The side of a helix offers a binder little to reach into. Side chains must fit along a surface where nonpolar groups lie beside polar ones, covering the former without leaving the latter short of hydrogen-bond partners. Here a nanobody faces that problem on a helical region of a Pseudomonas histidine kinase. All structures and effects on binding are a model's predictions, plausible but unmeasured.

The target sequence is: MKDIQKDLQTTANDLESISLNLAGHAVFLQHSIHARDAADVSQQVIKLQDTVDDLRTVADRIKP

The starting nanobody is: QVQLVESGGGLAKPGGSLRLSCVATGTIGGINLAGWYRQAPGKDRELVAEIADEGATNYADSVKGRFTISRDDAKNAVYLQMSDLKSEDTAVYYCNIHRPTRSGGRLEIPDYWGQGTRVTVSS

Co-folded model of the target and the binder:
Amino acid sequence: MKDIQKDLQTTANDLESISLNLAGHAVFLQHSIHARDAADVSQQVIKLQDTVDDLRTVADRIKP
Amino acid sequence: QVQLVESGGGLAKPGGSLRLSCVATGTIGGINLAGWYRQAPGKDRELVAEIADEGATNYADSVKGRFTISRDDAKNAVYLQMSDLKSEDTAVYYCNIHRPTRSGGRLEIPDYWGQGTRVTVSS
């Protein structure tokens, strides 16, 4: 059970890293093609970051 | 913090070549999106080339086939190989880097600019 907290923290960190990469790709899309695609990617960044926050909240409730 | 140091500008003849370099110093953690912009006298700054961390590139139509952007992540460096230079390529060239981050739960996308390196192409 102690490994569940670590797994949640690791997953949250990985998702946060992915969300930051996608944020950079949204800037690239804004520069190269269409604002619609950039906006779609930016919305997924927000959803991922909300999930990161939820996972960290759950992990914080698990005592060491 | 993060500083961008550009080099490689100078004087070239038409048809010549130059290689611009941009090295990011400080604690950056990696380059997500990097590019080169240029500004000729009396004109707006324009995108020349950019490269994402997965290797996708975007070039201005005026430089396609003549300029190549590349990156070396181990050195936190971005390069612009300029070939078949023309007088209309004369400008100050600026390195630009975007590095998204989260601070206090907020997404921030700071961009960093170099001081510029002058390229002059004259016959």

Numbering is sequential along each chain and follows no antibody scheme. In the starting model, the binder's CDR1 meets target Asn21, Val27 and Phe28, while CDR2 covers target His25, Phe28, His31 and Ser32. CDR3 lies along the target from Leu20 to Val27, and binder Arg102 forms salt bridges with target Glu16 and Asp53. Each mutant is made from, and compared with, the current lead, which is initially this design.

The first mutant combines N58Q and P100I, and is far less likely to bind, by the model. Binder Asn58 originally rests against target Phe28 and Ser32, and binder Pro100 against target Leu20, Ala23 and Gly24. The mutant cannot be placed reliably, so no new contacts are available to explain the loss.

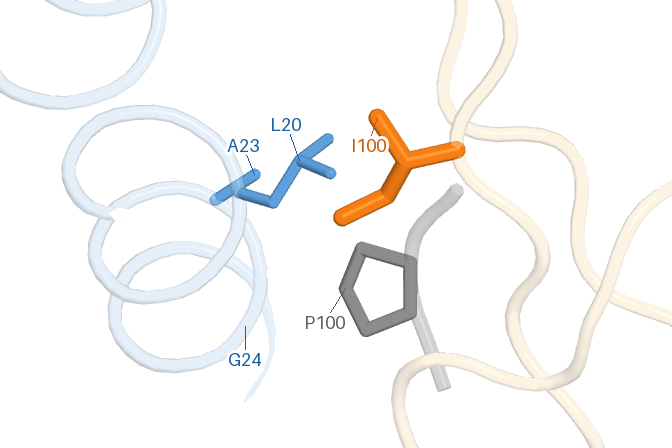
P100I beside target Leu20, Ala23 and Gly24, with the old side chain gray, the new one orange and target residues blue. In every panel, a dashed line is a polar contact in that particular model; the text follows the consensus of the predictions, so the two can differ.

With D53A and P100I, predicted binding is essentially unchanged. Binder position 53 exchanges a hydrogen bond to target His25 for packing against Asn21, while the new isoleucine keeps only target Ala23 of proline's partners. Binder Asn32 gains a hydrogen bond to the target's Leu20 backbone, but binder His98 and Ile109 leave target Val27. Gains and losses may cancel, and the starting design stays.

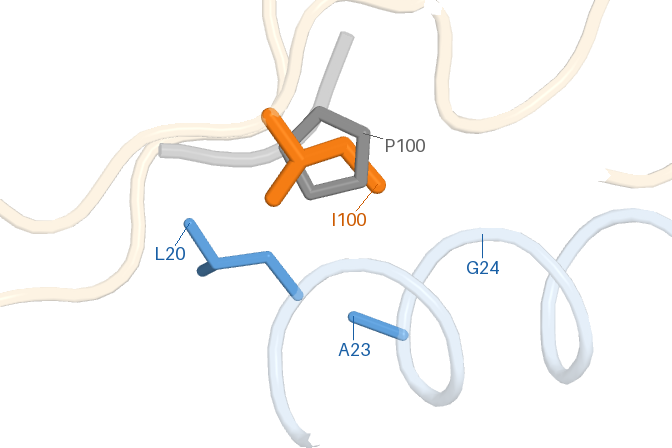
P100I with target Leu20, Ala23 and Gly24.

The pair A52T and E54F is expected to enhance affinity. Binder Thr52 packs against target Phe28, which alanine only grazes. Binder Phe54 gives up glutamate's hydrogen bond to target His25 but stays against the ring, and binder Asn32 adds contacts with target Gly24 and the Asn21 backbone. Fuller coverage of the target's aromatic rings plausibly outweighs the lost bond. This mutant becomes the current lead.

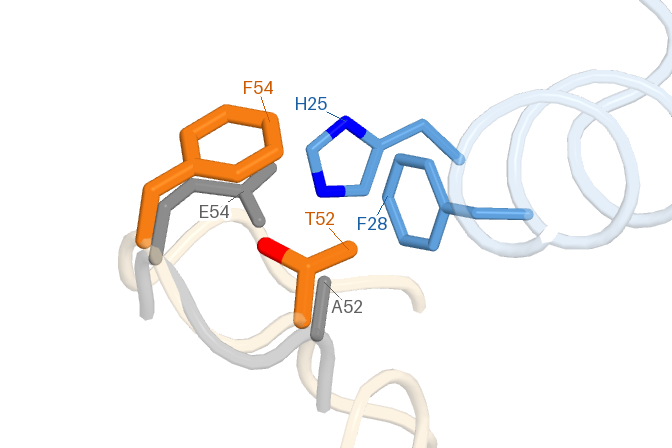
E54F and A52T near target His25 and Phe28.

Adding D53A and A56V leaves the modelled interaction about as strong as before. Binder Ala53 again trades the bond to target His25 for contact with Asn21, and binder Val56 reaches target His25 as well as Phe28. Other contacts rearrange, including the loss of those just gained by binder Asn32, which may offset the added packing. Neither substitution is kept here.

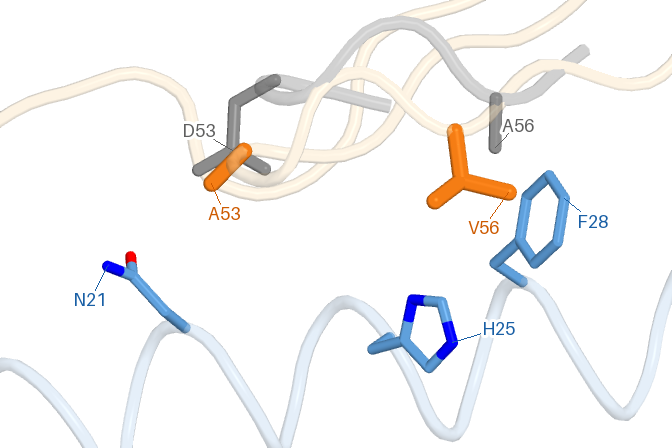
A56V and D53A with target Asn21, His25 and Phe28.

Together, L33M, F54L and L107V reduce predicted binding. Binder Met33 retains target Val27 and Phe28, binder Leu54 retains target His25, and binder position 107 moves from target Ala23 to Leu20 and Gln49. Although CDR2 gains contacts, binder His98 and Pro100 lose target Val27 and Ala23 respectively, suggesting a looser fit of CDR3. The current lead stands.

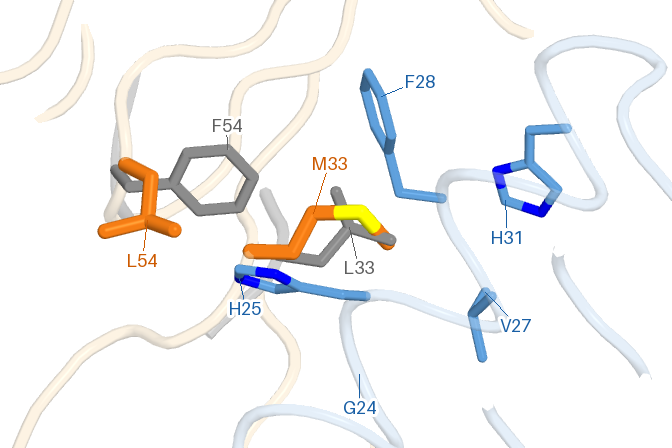
L33M and F54L among target His25, Val27 and Phe28.

The mutant carrying P100V and L107I is expected to lose much of its affinity and is set aside. In the current lead, both binder residues touch target Ala23, and the proline also meets Leu20. Two beta-branched residues might alter the loop's shape, but the model yields no dependable complex in which to check this.

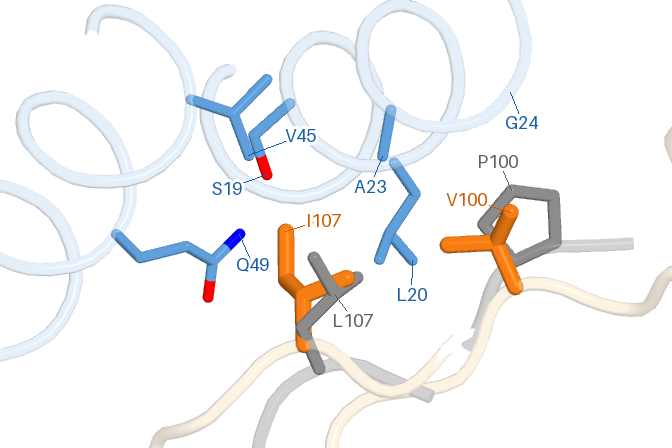
L107I and P100V near target Leu20, Ala23, Val45 and Gln49.

With G29S and N58Q, the modelled interaction gets stronger, and both are carried forward. Binder position 29 has no stable target contact before or after. Binder Gln58 drops asparagine's contacts with target His31 and Ser32, keeps its packing against Phe28, and hydrogen-bonds to that residue's backbone. The longer amide may suit this geometry, although an indirect contribution from the serine cannot be excluded.

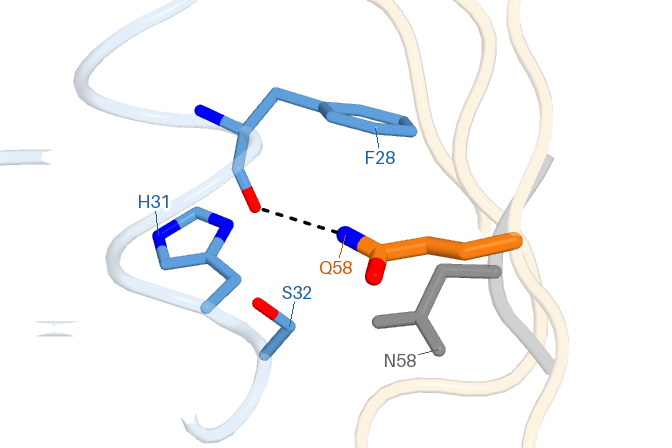
N58Q beside target Phe28, His31 and Ser32.

Introducing L33M and T101Y lowers predicted affinity, so the current lead is retained. Methionine touches target Val27 and Phe28 just as leucine does, and tyrosine, like threonine, only brushes target Leu20. The contacts do not explain the decline.

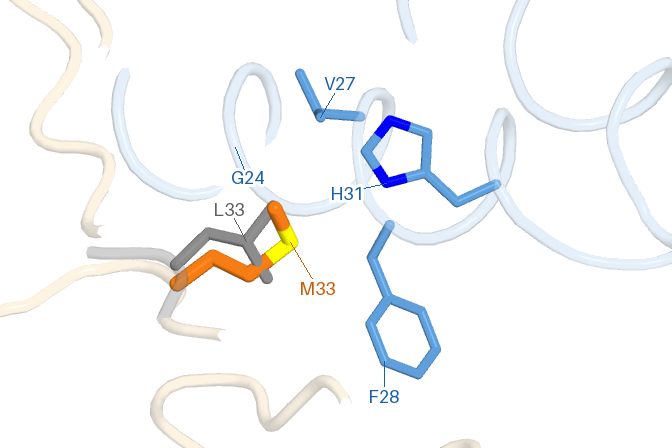
L33M with target Gly24, Val27, Phe28 and His31.

The E50D and H98F mutant is less likely to bind, by the model, and is not adopted. Binder Asp50 preserves contact with target Phe28 and the hydrogen bond to His31, but loses glutamate's packing against that histidine. Binder Phe98 adds target His31 to the existing Val27 contact. Either the shorter acid or the loss of polarity at binder position 98 could be responsible.

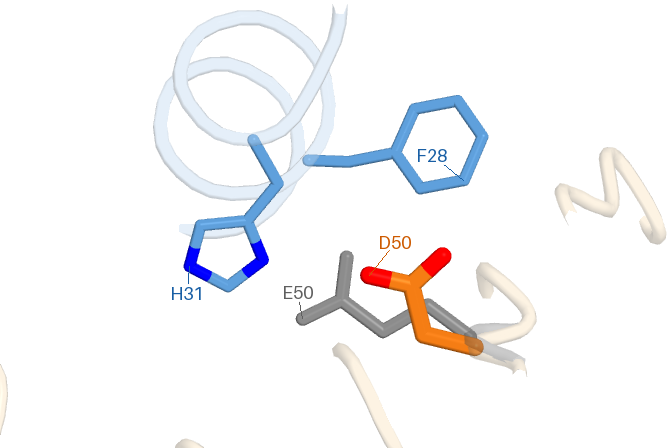
E50D next to target Phe28 and His31.

Predicted binding is improved by D53A with H98Y, and this mutant becomes the current lead. Binder Ala53 settles against target Asn21, which the aspartate by now scarcely reaches. Binder Tyr98 spans target Val27 and His31, where histidine meets only the valine. Binder Leu33 and Phe54 also gain target Gly24 and Leu22 respectively. Because earlier mutants containing D53A are neutral, the tyrosine, a large ring with a polar tip, is the likelier contributor, though it is not tested alone.

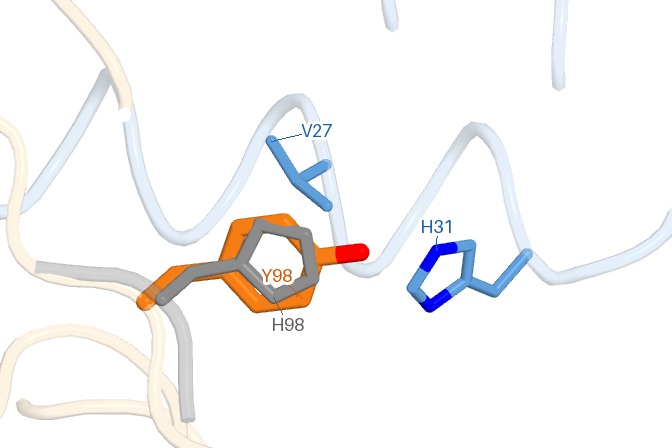
H98Y beside target Val27 and His31.

The combination A56V, R99I and P100I is expected to enhance affinity, and all three are kept. Binder Val56 adds target His25 to alanine's contact with Phe28. Binder Ile100 holds target Leu20 and Ala23 as proline does, and binder position 99 makes no lasting contact with either side chain. Binder Asn32 gains packing against target Leu20, while binder Leu107 loosens from target Ala23. Added packing or altered loop preferences may help, but the contributions cannot be separated.

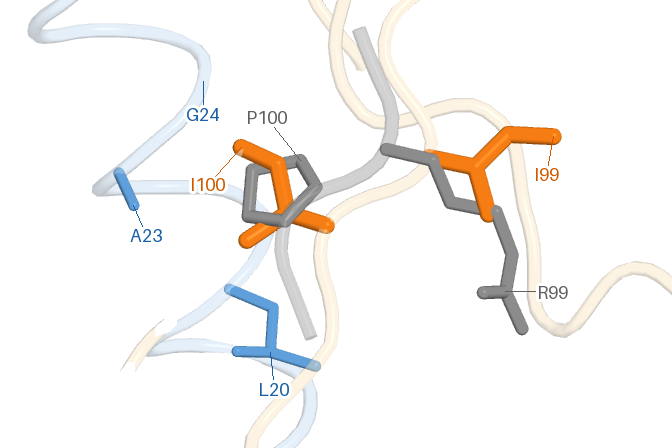
P100I and R99I near target Leu20, Ala23 and Gly24.

With F54S and I100W, the modelled interaction gets much weaker, and the pair is discarded. Binder Phe54 now lies against target Asn21 and Leu22, packing that serine cannot maintain. Binder Trp100 stays on target Leu20 and bonds to its backbone, but loses Ala23. Binder Asn32 and Leu33 also lose target Asn21 and Gly24 respectively. Too little bulk at one position and too much at the other may unsettle the fit.

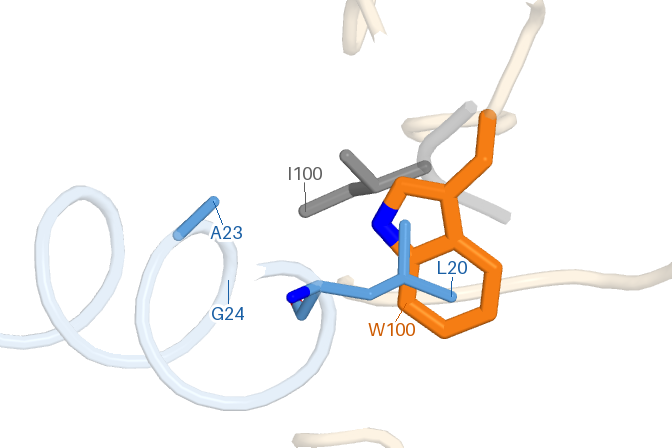
I100W with target Leu20, Ala23 and Gly24.

The substitutions F54T and L107Y are expected to reduce affinity and are not retained. Binder Thr54 keeps target Asn21 and hydrogen-bonds to His25, but loses Leu22. Binder Tyr107 packs against target Val45 and Gln49, which leucine merely skims. These gains apparently fail to repay the missing phenyl ring and the loosening of binder Asn32 and Leu33 from target Asn21 and Gly24.

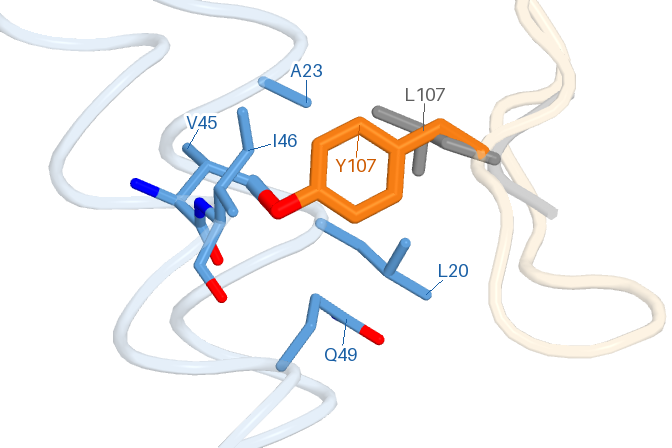
L107Y among target Leu20, Ala23, Val45 and Gln49.

Predicted binding falls sharply with N32L and F54D, leaving the current lead in place. Binder Leu32 cannot make asparagine's hydrogen bond to target Asn21, and moves from Leu20 to Ala23 and Gly24. Binder Asp54 bonds to target His25 instead of covering Asn21 and Leu22. Reversing the polarity of both positions seems to cost more than is recovered elsewhere, even with a new salt bridge from binder Arg106 to target Asp50.

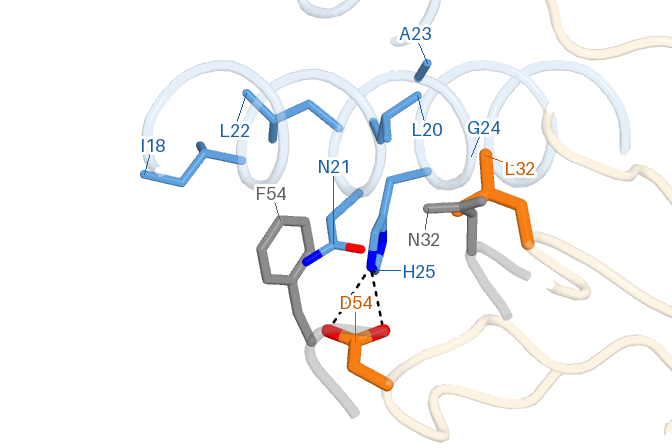
N32L and F54D along the target from Leu20 to His25.

A mutant bearing N32K and L107H is much less likely to bind, by the model, and is dropped. No trustworthy arrangement of the complex emerges. Lysine puts a long, charged chain where asparagine fits against target Leu20 and Asn21, which may matter more than replacing the lightly engaged binder Leu107.

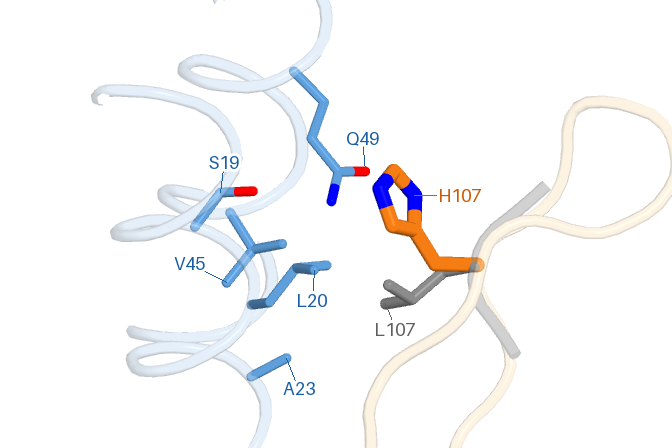
L107H, laid onto the earlier design's pose, near target Leu20, Ala23, Val45 and Gln49.

Pairing T52Q with I109M greatly reduces predicted affinity, and neither is kept. Binder Gln52 retains threonine's packing against target His25 and Phe28 and adds a hydrogen bond to the histidine. Binder Met109 meets target Leu20 and Ala23, whereas isoleucine only grazes Val27. However, the nanobody shifts, and binder Asn32, Ala53 and Phe54 lose their packing against target Leu20, Asn21 and Leu22 respectively. The longer side chains may gain local contacts at the expense of the overall fit.

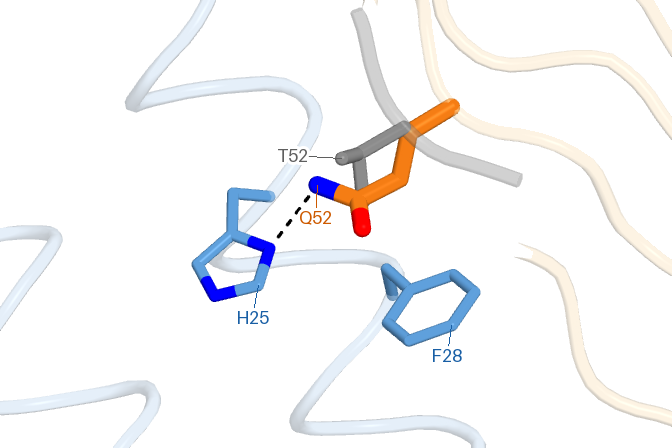
T52Q beside target His25 and Phe28.

With L33W and T57G, the modelled interaction is far weaker, and the current lead stands. Binder Leu33 nestles among target Gly24, Val27 and Phe28, while binder Thr57 hardly reaches that phenylalanine. Tryptophan may be too large, or glycine may loosen CDR2, but the mutant's placement is too uncertain to tell.

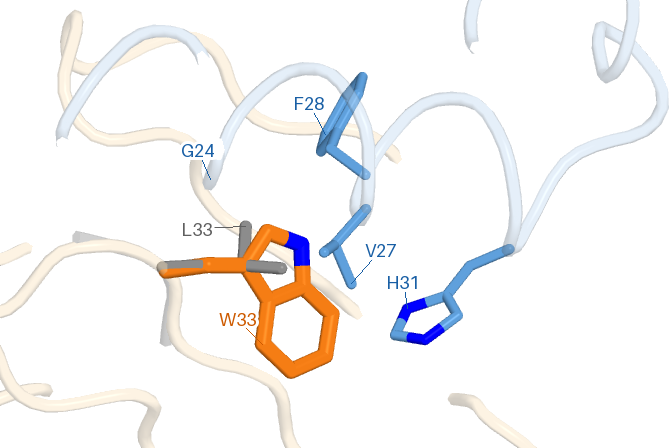
L33W, laid onto the earlier design's pose, with target Gly24, Val27, Phe28 and His31.

The best design overall carries G29S, A52T, D53A, E54F, A56V, N58Q, H98Y, R99I and P100I. Its predicted binding is much improved over the start, and its interface is modelled with confidence.

Its sequence is: QVQLVESGGGLAKPGGSLRLSCVATGTISGINLAGWYRQAPGKDRELVAEITAFGVTQYADSVKGRFTISRDDAKNAVYLQMSDLKSEDTAVYYCNIYIITRSGGRLEIPDYWGQGTRVTVSS

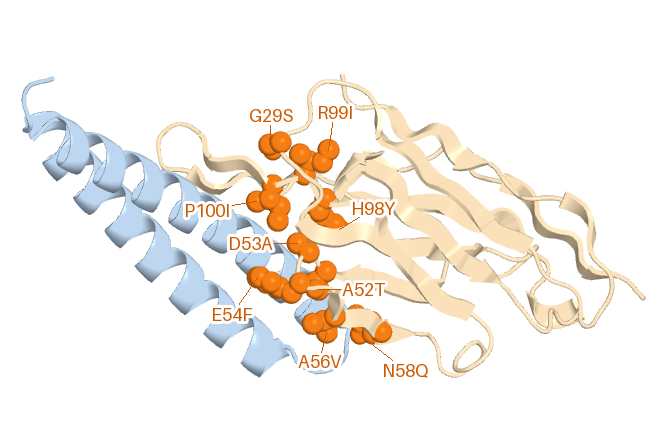
The final complex, with the target pale blue, the binder pale orange and side chains that differ from the start as orange spheres.

Against this target, the predictions favor close, largely nonpolar coverage of the helix from Leu20 to His31. Binder Leu33 fits over target Gly24, Val27 and Phe28, and the compact, branched Thr52 and Val56 of the binder meet target His25 and Phe28. A small binder Ala53 sits against target Asn21, and an aliphatic Ile100 against target Leu20 and Ala23. Aromatic rings are favored at binder position 54, over target Asn21 and Leu22, and as tyrosine at binder position 98, across target Val27 and His31. Polar groups complete the interface: binder Asn32 bonds to target Asn21, binder Glu50 to target His31, and binder Gln58 to the target's Phe28 backbone. Binder Arg102 pairs with target Glu16 and Asp53, though its importance is untested.

The predictions disfavor mutants that replace binder Asn32, put methionine or tryptophan at 33, exchange the ring at 54 for smaller or polar groups, or add further bulk at 52 or 100. Every mutant altering binder Leu107 also fares worse. Because substitutions come in groups, these preferences are inferences, and they depend on context: N58Q and P100I fare badly together at the start, yet both belong to the best design. A new contact appears most useful when the packing around it survives.